# Fitting a helical minibinder to a J domain-containing protein

The binder covers a mostly helical surface on a J domain-containing protein from Pteriomorphia. A tryptophan and a phenylalanine lie near the middle of this patch among aliphatic side chains, with arginines and lysines along its border.

Target sequence: MGDELFEQTIKGDEMVNMDMVWDVVDWFKVAVLRTRERTEMEQEAIAASRLGKIYDKVLKMKDKAKEYVMRSIQLAHSMHPRTFNSEDWFKDASEILKKYQHETQEEDDAEWNKAREEIKKDIKEQLDDLEKADKKGDIGFLDYVYEKFPPKNPLHKELFEVLSKPSDIDYSKTKKLYQKAVVNYHPDRANVEENGVQWKVITEEITKLLNRRYNRMKGL

Starting binder, 90 residues: MSEEQREEAERLRRNALFKKAMAGYDQIMGMLDANKDFEEKRRESGGEEPSEELLREYREARRKLQEKLEREFREVKEELARELREVAEQ

Backbone model:
Amino acid sequence: MGDELFEQTIKGDEMVNMDMVWDVVDWFKVAVLRTRERTEMEQEAIAASRLGKIYDKVLKMKDKAKEYVMRSIQLAHSMHPRTFNSEDWFKDASEILKKYQHETQEEDDAEWNKAREEIKKDIKEQLDDLEKADKKGDIGFLDYVYEKFPPKNPLHKELFEVLSKPSDIDYSKTKKLYQKAVVNYHPDRANVEENGVQWKVITEEITKLLNRRYNRMKGL
Amino acid sequence: MSEEQREEAERLRRNALFKKAMAGYDQIMGMLDANKDFEEKRRESGGEEPSEELLREYREARRKLQEKLEREFREVKEELARELREVAEQ
């Protein structure tokens, strides 16, 4: 009885507070990475490393993680002759970058790009319908995406329950729903062997549209 | 307030926000570590139902991480308030 409830808690998304994860991401960005004065180079390098680790370990967003760890290492090198080899933030950034460089070498070739274009031809109708749906309001679009393209490896399962009650959704909740959706549809979470290559391509397009809307919400 | 005072206040606010982000980051990583430790100990016990002692240990680790975060947020807020008062009195 208590063990079943505990296993549900341990296996649930509630083990890490995702709302606070996104707050920490925003706080680092505002505090150091968006300032016009770059007199705090070490502080920016630390923030970039930590952002990279959050994107890598928590959000599972490889492109963003790579961007930030590369920035962290670039800043560290710019402070030459100072070195940071013993610092945990530099070790973390270096390890993450090395991992992604190995993965990028295996995945980034012309054969995949050619295959992706052929897959887009096969699913053209689905992509066209997705593009038409992009004209809906923020909740309508999200509801459409979850209905027509249910996530195959969702991290945030509660999203279906919230979308069933659209009248209870305000602007703050809409922003949080998009944060969760971006994670649920991230292409790096697609398992090609289990879900197929078509699903990976679909998630790339869904994520583009979700991020575009989410970025507009942050700019308002 | 002078332009110099406004710039110093903004620097102090950004520094406070950075400290807050650092505290949040530490709590997030601490939660991940607690989860990893729990799963490792559960796996060493044959992967069956966790013992009551293991459950208590896990819940206590999470509680301490949350309490530390709340304390650190409060300290950052209080320090910023003191620093802003000093700037205003210049």

At the outset, binder helix 1 supplies most of the interface. Its Leu17, Phe18, Ala21 and Tyr25 gather around target Trp27 and Phe28, while helix 2 reaches target Phe6, Met20 and Trp27. Every structure here is computed, and every binding outcome is inferred from those models without measurement.

## 1. A9M + R11L + Q27N

With A9M + R11L + Q27N, the design is predicted to bind better than the start and becomes the current lead. All three positions are in helix 1. Binder Gln27 only grazes target Met20, and none of the new side chains holds a lasting contact, so the interface does not explain the gain.

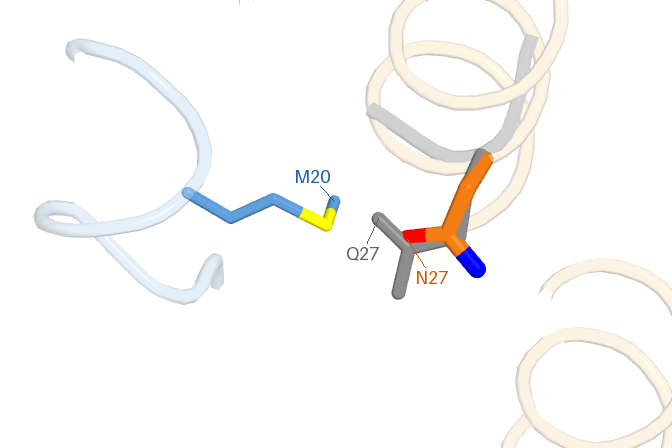
Q27N beside target Met20, with the old side chain gray, the new one orange and target residues blue. Dashes in these pictures mark polar contacts in a single prediction; the text follows the consensus of the predictions, so the two can differ.

## 2. L17R + K20L + N27F

The predicted effect of L17R + K20L + N27F is strongly negative. Binder Leu17 lies against target Trp27, Val30 and Ala31, whereas arginine keeps only Trp27. Binder Leu20 loses the lysine's contact with that ring, Phe27 picks up target Met20, and the binder shifts. Placing a charge on a hydrophobic patch is a plausible cost, though not isolated here.

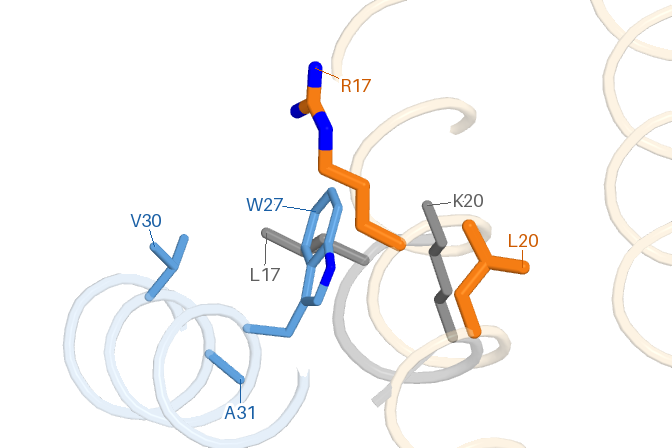
L17R and K20L with target Trp27, Val30 and Ala31.

## 3. L11M + R62M

L11M + R62M ranks lower than the current lead. Binder position 11 has no stable contact either way. On helix 2, Arg62 rests on target Met15 and hydrogen bonds to its backbone, while methionine does neither. That loss may outweigh new contacts elsewhere with target Phe6 and Val16.

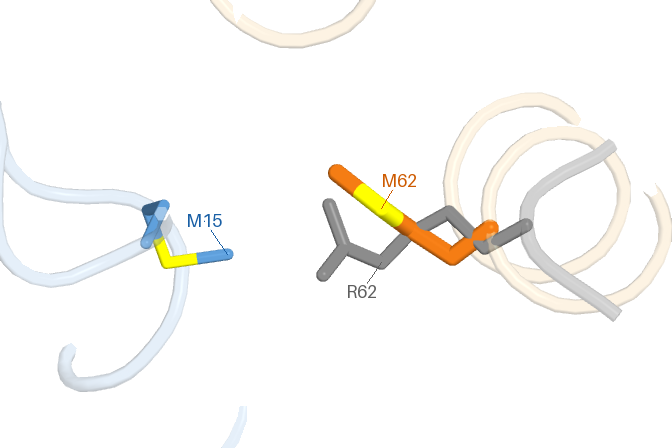
R62M beside target Met15.

## 4. L17G + M29V

L17G + M29V is expected to reduce affinity sharply. Glycine leaves only a glancing touch on target Trp27 where binder Leu17 covers a hydrophobic patch, and Val29 scarcely reaches target Lys53, the methionine's partner. The binder moves, and its Ala21 parts from target Phe28. Both new residues also favor helices less, which may compound the lost packing.

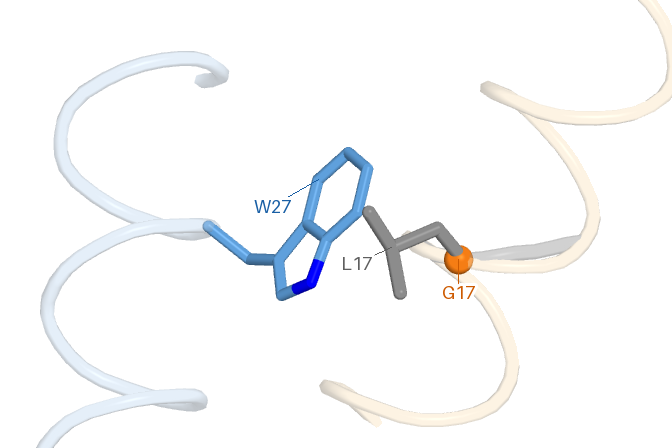
L17G near target Trp27, with the old binder superimposed on the new pose.

## 5. A21K + Y25Q

By the model, A21K + Y25Q is much less likely to bind. In the current lead, binder Ala21 fits against target Trp27 and Phe28, and Tyr25 spans target Phe28, Arg50 and Ile54. The variant cannot be placed reliably, so its contacts are unknown. Lysine may suit the aromatic site poorly, and glutamine lacks tyrosine's broad ring.

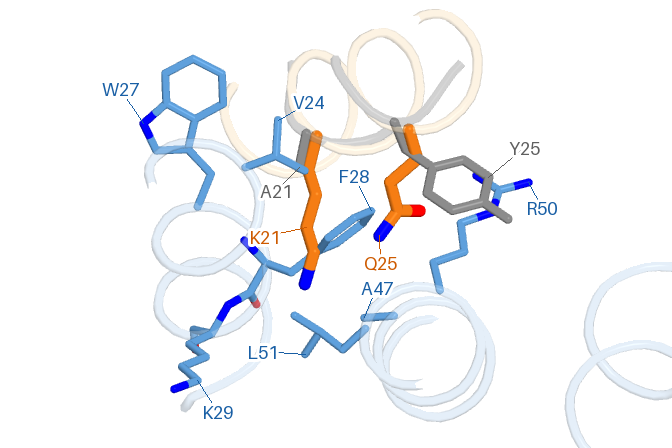
Y25Q and A21K overlaid on the earlier design's pose, among target residues including Trp27, Phe28 and Arg50.

## 6. E39Q + E83Q

E39Q + E83Q is expected to enhance affinity, and both substitutions join the current lead. Binder Glu39 has no regular partner, but Gln39 hydrogen bonds to the backbone of target Thr9 and Ile10. An amide can donate to backbone carbonyls, which a carboxylate cannot. Nearby on helix 1, Asn35 and Arg42 also gain bonds to this stretch, while binder Arg62 loses its bond to target Met15. Position 83 makes no lasting contact, so Gln39 is the likelier contributor, although it is not tested alone.

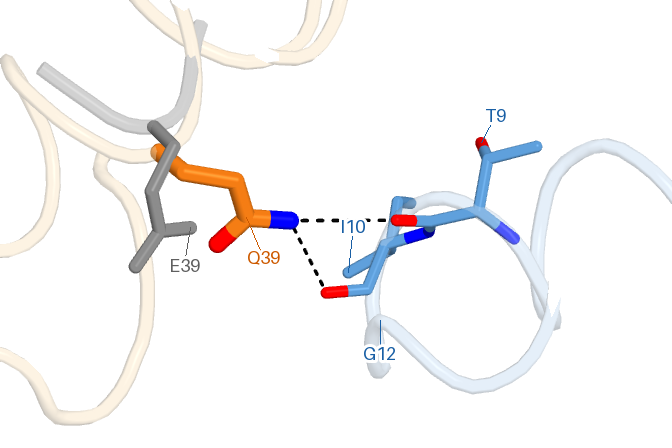
E39Q with target Thr9, Ile10 and Gly12.

## 7. F38M + R63L

F38M + R63L ranks far lower. Binder Phe38 leans on target Ile10 in the current lead, while Arg63 has no consistent partner. The variant yields no dependable binding geometry. Flexible methionine may replace the rigid ring poorly, but an effect of Leu63 on the binder itself is also possible.

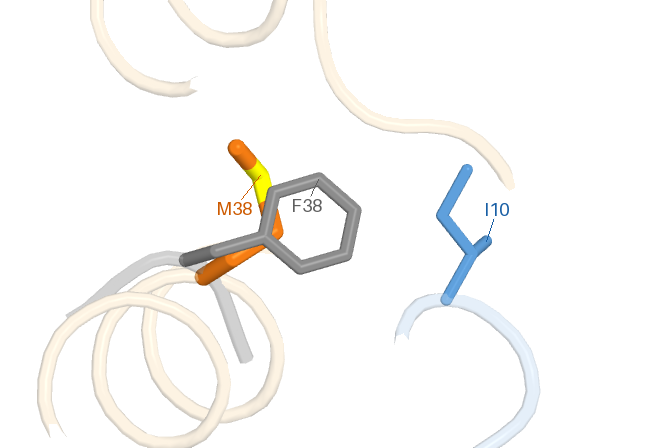
F38M beside target Ile10, with the variant superimposed on the earlier design's pose.

## 8. K20R + A21S + L69D

A binder carrying K20R + A21S + L69D is predicted to bind much worse. Its Arg20 still meets target Trp27, but Ser21 keeps only target Phe28 of alanine's two aromatic partners. Binder position 69 skims target Met20 before and after. The binder repositions, and its Asn35 and Gln39 lose their bonds to target Thr9. Added polarity near a hydrophobic surface may be responsible.

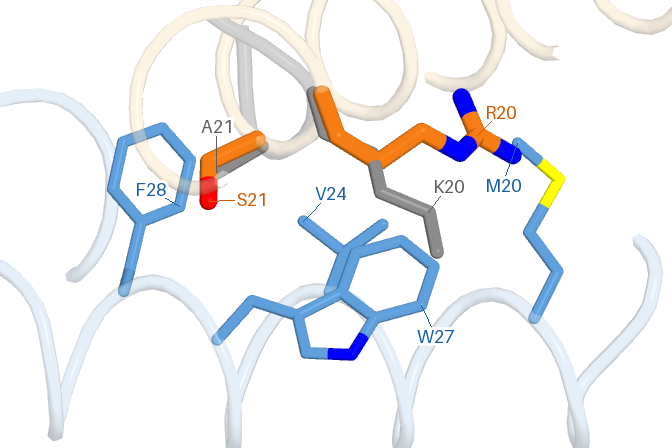
A21S and K20R with target Met20, Val24, Trp27 and Phe28.

## 9. R14L + R56E

For R14L + R56E the predicted effect is positive, and the pair is carried forward. Binder Arg14 touches target Val30 and Arg34, bringing two positive charges together. Leu14 instead lies against target Arg34 and Thr35, plausibly providing packing without repulsion. Binder Leu11 now reaches target Arg38, although target Phe28 and Ile46 each lose a partner. Binder position 56 stays off the interface, but its charge reversal could also contribute.

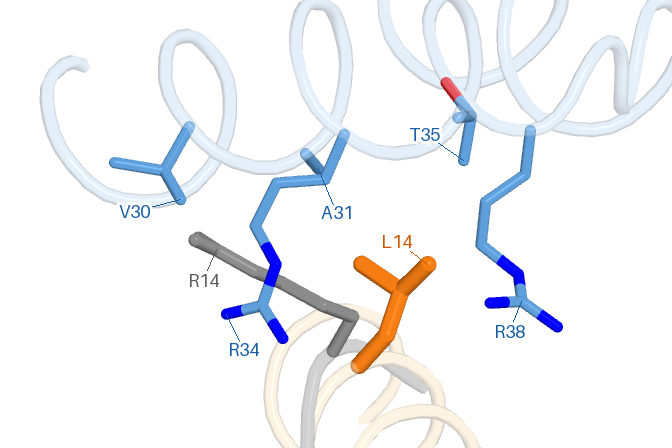
R14L with target Val30, Ala31, Arg34, Thr35 and Arg38.

## 10. I28F + N35T + F38V

I28F + N35T + F38V makes binding far less likely, by the model. In the current lead, binder Ile28 nestles among target Met20, Val21 and Val24, Asn35 bonds to the backbone of target Thr9, and Phe38 covers target Ile10. No trustworthy complex emerges for the variant, so crowding at position 28 and lost reach at 35 and 38 remain conjectures.

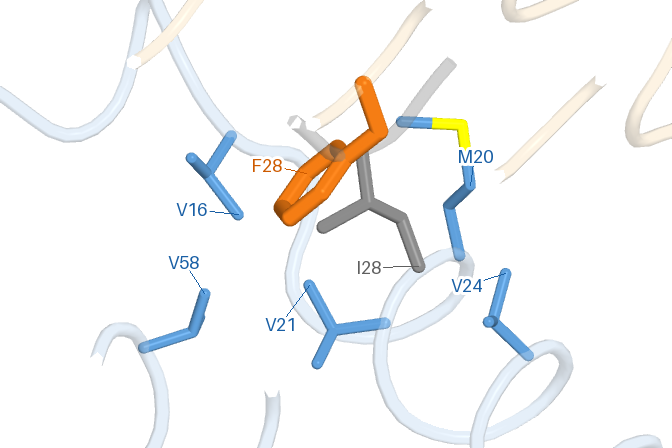
I28F among target Val16, Met20, Val21, Val24 and Val58.

## 11. L14V + F38L + R62A

L14V + F38L + R62A is predicted to bind worse. Each binder side chain shrinks: Val14 keeps target Arg34 but loses Thr35, Leu38 only brushes target Ile10, and Ala62 gives up the arginine's contact with target Phe6. Some bonds to the backbone of target Thr9 and Ile10 also disappear, suggesting that several small losses add up.

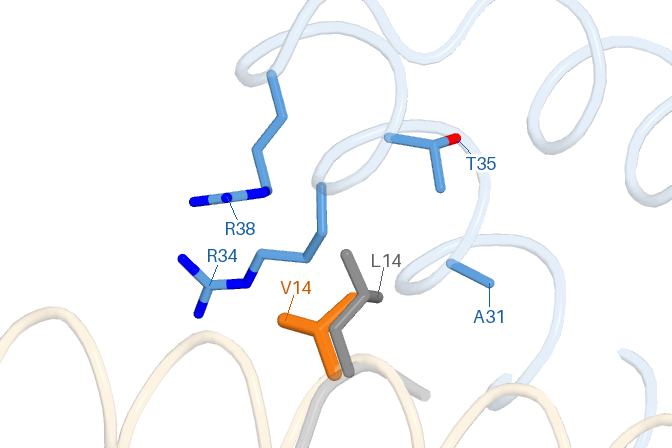
L14V with target Ala31, Arg34, Thr35 and Arg38.

## 12. E10D + F18V + A21I

A large drop in affinity is expected from E10D + F18V + A21I. Binder Phe18 reaches target Gln43, Ile46 and Ala47, all lost with valine. Binder Ile21 retains both aromatic partners, and position 10 stays marginal. Elsewhere, contacts with target Ala31, Val16 and Thr9 drop away. The missing ring is a likely cause, perhaps alongside the branched side chain at 21.

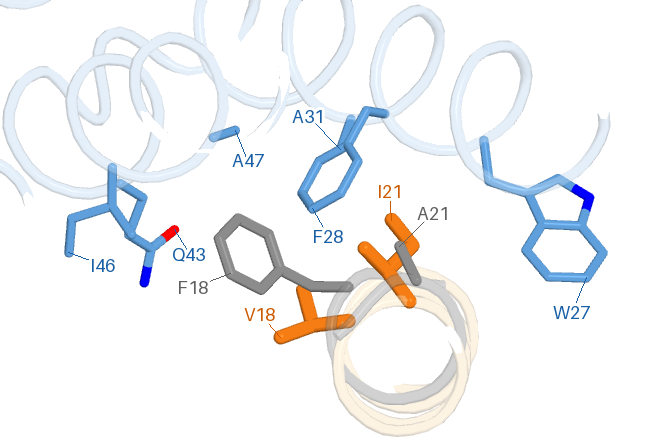
A21I and F18V with target Trp27, Phe28, Ala31, Gln43, Ile46 and Ala47.

## 13. F38D + L55F

Against the current lead, F38D + L55F ranks much lower. Binder Phe38 and Leu55 meet target Ile10 from separate helices, and neither replacement maintains a contact. The binder shifts, losing packing on target Met15 and Met20 and a bond to target Thr9. Hydrophobic cover on Ile10 may help hold this end in place.

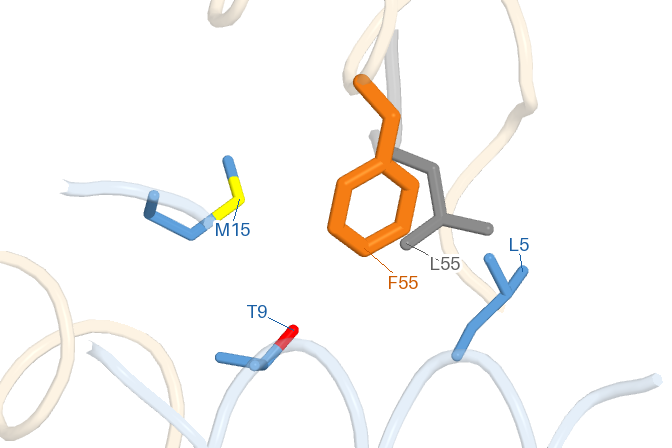
L55F near target Leu5, Thr9 and Met15, with the old binder overlaid on the new pose.

## 14. L14R + L32V

L14R + L32V has a negative predicted effect. The restored binder Arg14 leaves target Arg34 and Thr35 to lie on Ala31 and bond to the backbone of target Leu33. Binder Val32 keeps target Met15 but loses the leucine's contact with Val16. New hydrogen bonds, including one from binder Asn15 to target Gln43, apparently do not make up for the two leucines.

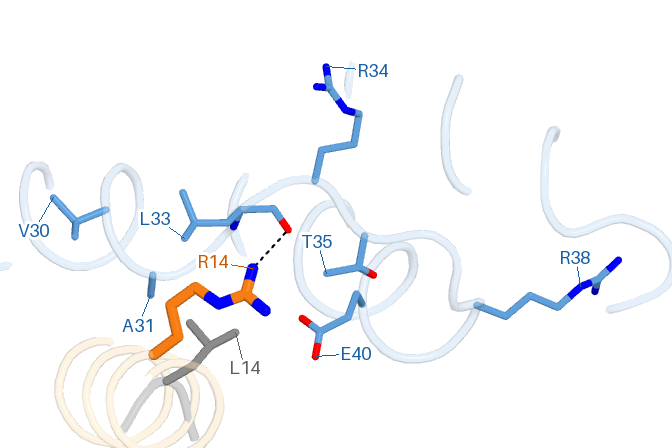
L14R among target residues including Ala31, Leu33, Arg34 and Thr35.

## 15. A21V + Y25Q + I28V

With A21V + Y25Q + I28V, the design is predicted to bind far worse. The original residues form a stripe along helix 1 that covers target Trp27, Phe28, Ile54 and the cluster around Val24. The model finds no convincing placement for the variant. Step 5 shares both Y25Q and this result, but it also alters Ala21, so tyrosine's role is not isolated.

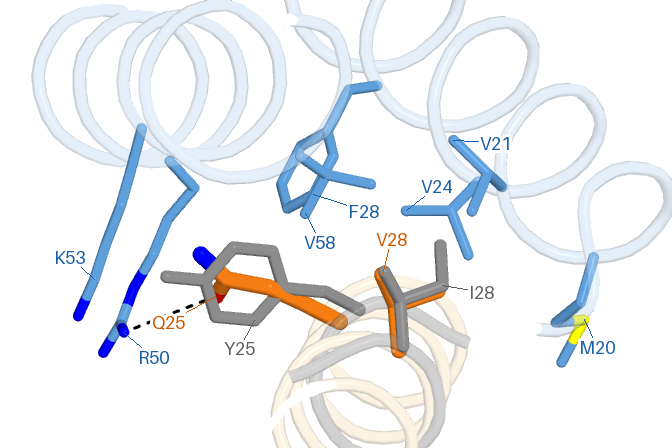
Y25Q and I28V among target residues including Met20, Val24, Phe28, Arg50 and Lys53.

## 16. F18A + A21R

F18A + A21R is less likely to bind, by the model. Binder Ala18 touches target Trp27 in place of the phenylalanine's partners Gln43, Ile46 and Ala47. Binder Arg21 leaves target Phe28 and lies along Asp23, Val24 and Trp27, while binder Leu11 and Leu14 lose their packing. The penalty is milder than in other steps that alter Ala21, possibly because arginine can extend toward the acidic target Asp23.

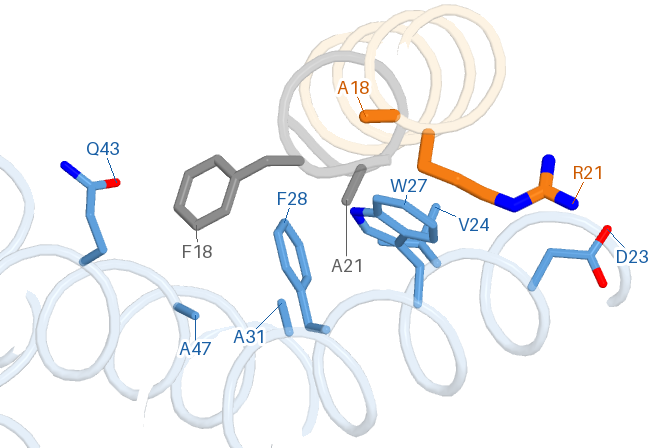
A21R and F18A among target residues including Asp23, Trp27, Phe28 and Gln43.

## What the target wants from a binder

The best design overall is the one from step 9, which ranks far higher than the start and has a confidently predicted interface. It carries A9M + R11L + R14L + Q27N + E39Q + R56E + E83Q.

Final binder: MSEEQREEMELLRLNALFKKAMAGYDNIMGMLDANKDFQEKRRESGGEEPSEELLEEYREARRKLQEKLEREFREVKEELARQLREVAEQ

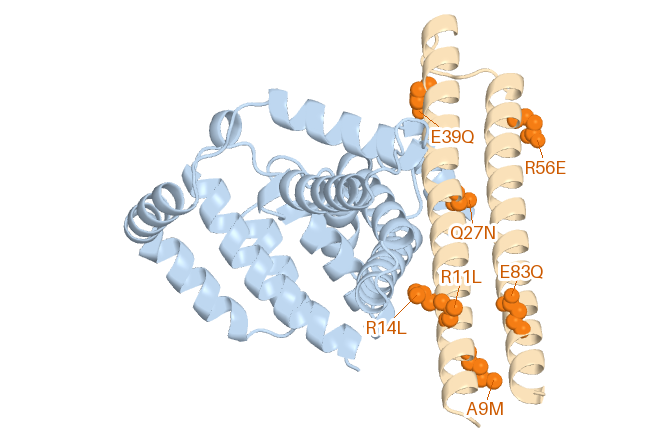
The whole final complex, with the target pale blue, the binder pale orange and side chains that differ from the start as orange spheres.

The predictions favor a continuous hydrophobic face on binder helix 1. At its center, Leu17 and a compact Ala21 sit on target Trp27, with aromatic Phe18 toward target Ile46 and Tyr25 across target Phe28 and Ile54. Aliphatic Ile28 and Leu32 extend the face toward target Val24 and Met15. Beside target Arg34, the designs with leucine at binder position 14 fare best.

At the other end, the models favor hydrogen bond donors at binder Asn35, Gln39 and Arg42 for the backbone of target Thr9 and Ile10. Binder Phe38 and Leu55 cover the Ile10 side chain, and the long Arg62 reaches target Phe6.

The predictions disfavor polar or charged replacements on the hydrophobic face, shortened leucines, any tested alternative to Ala21, and loss of the rings at binder positions 18, 25 and 38. Because every step combines substitutions, these preferences are inferences from recurring patterns and contacts.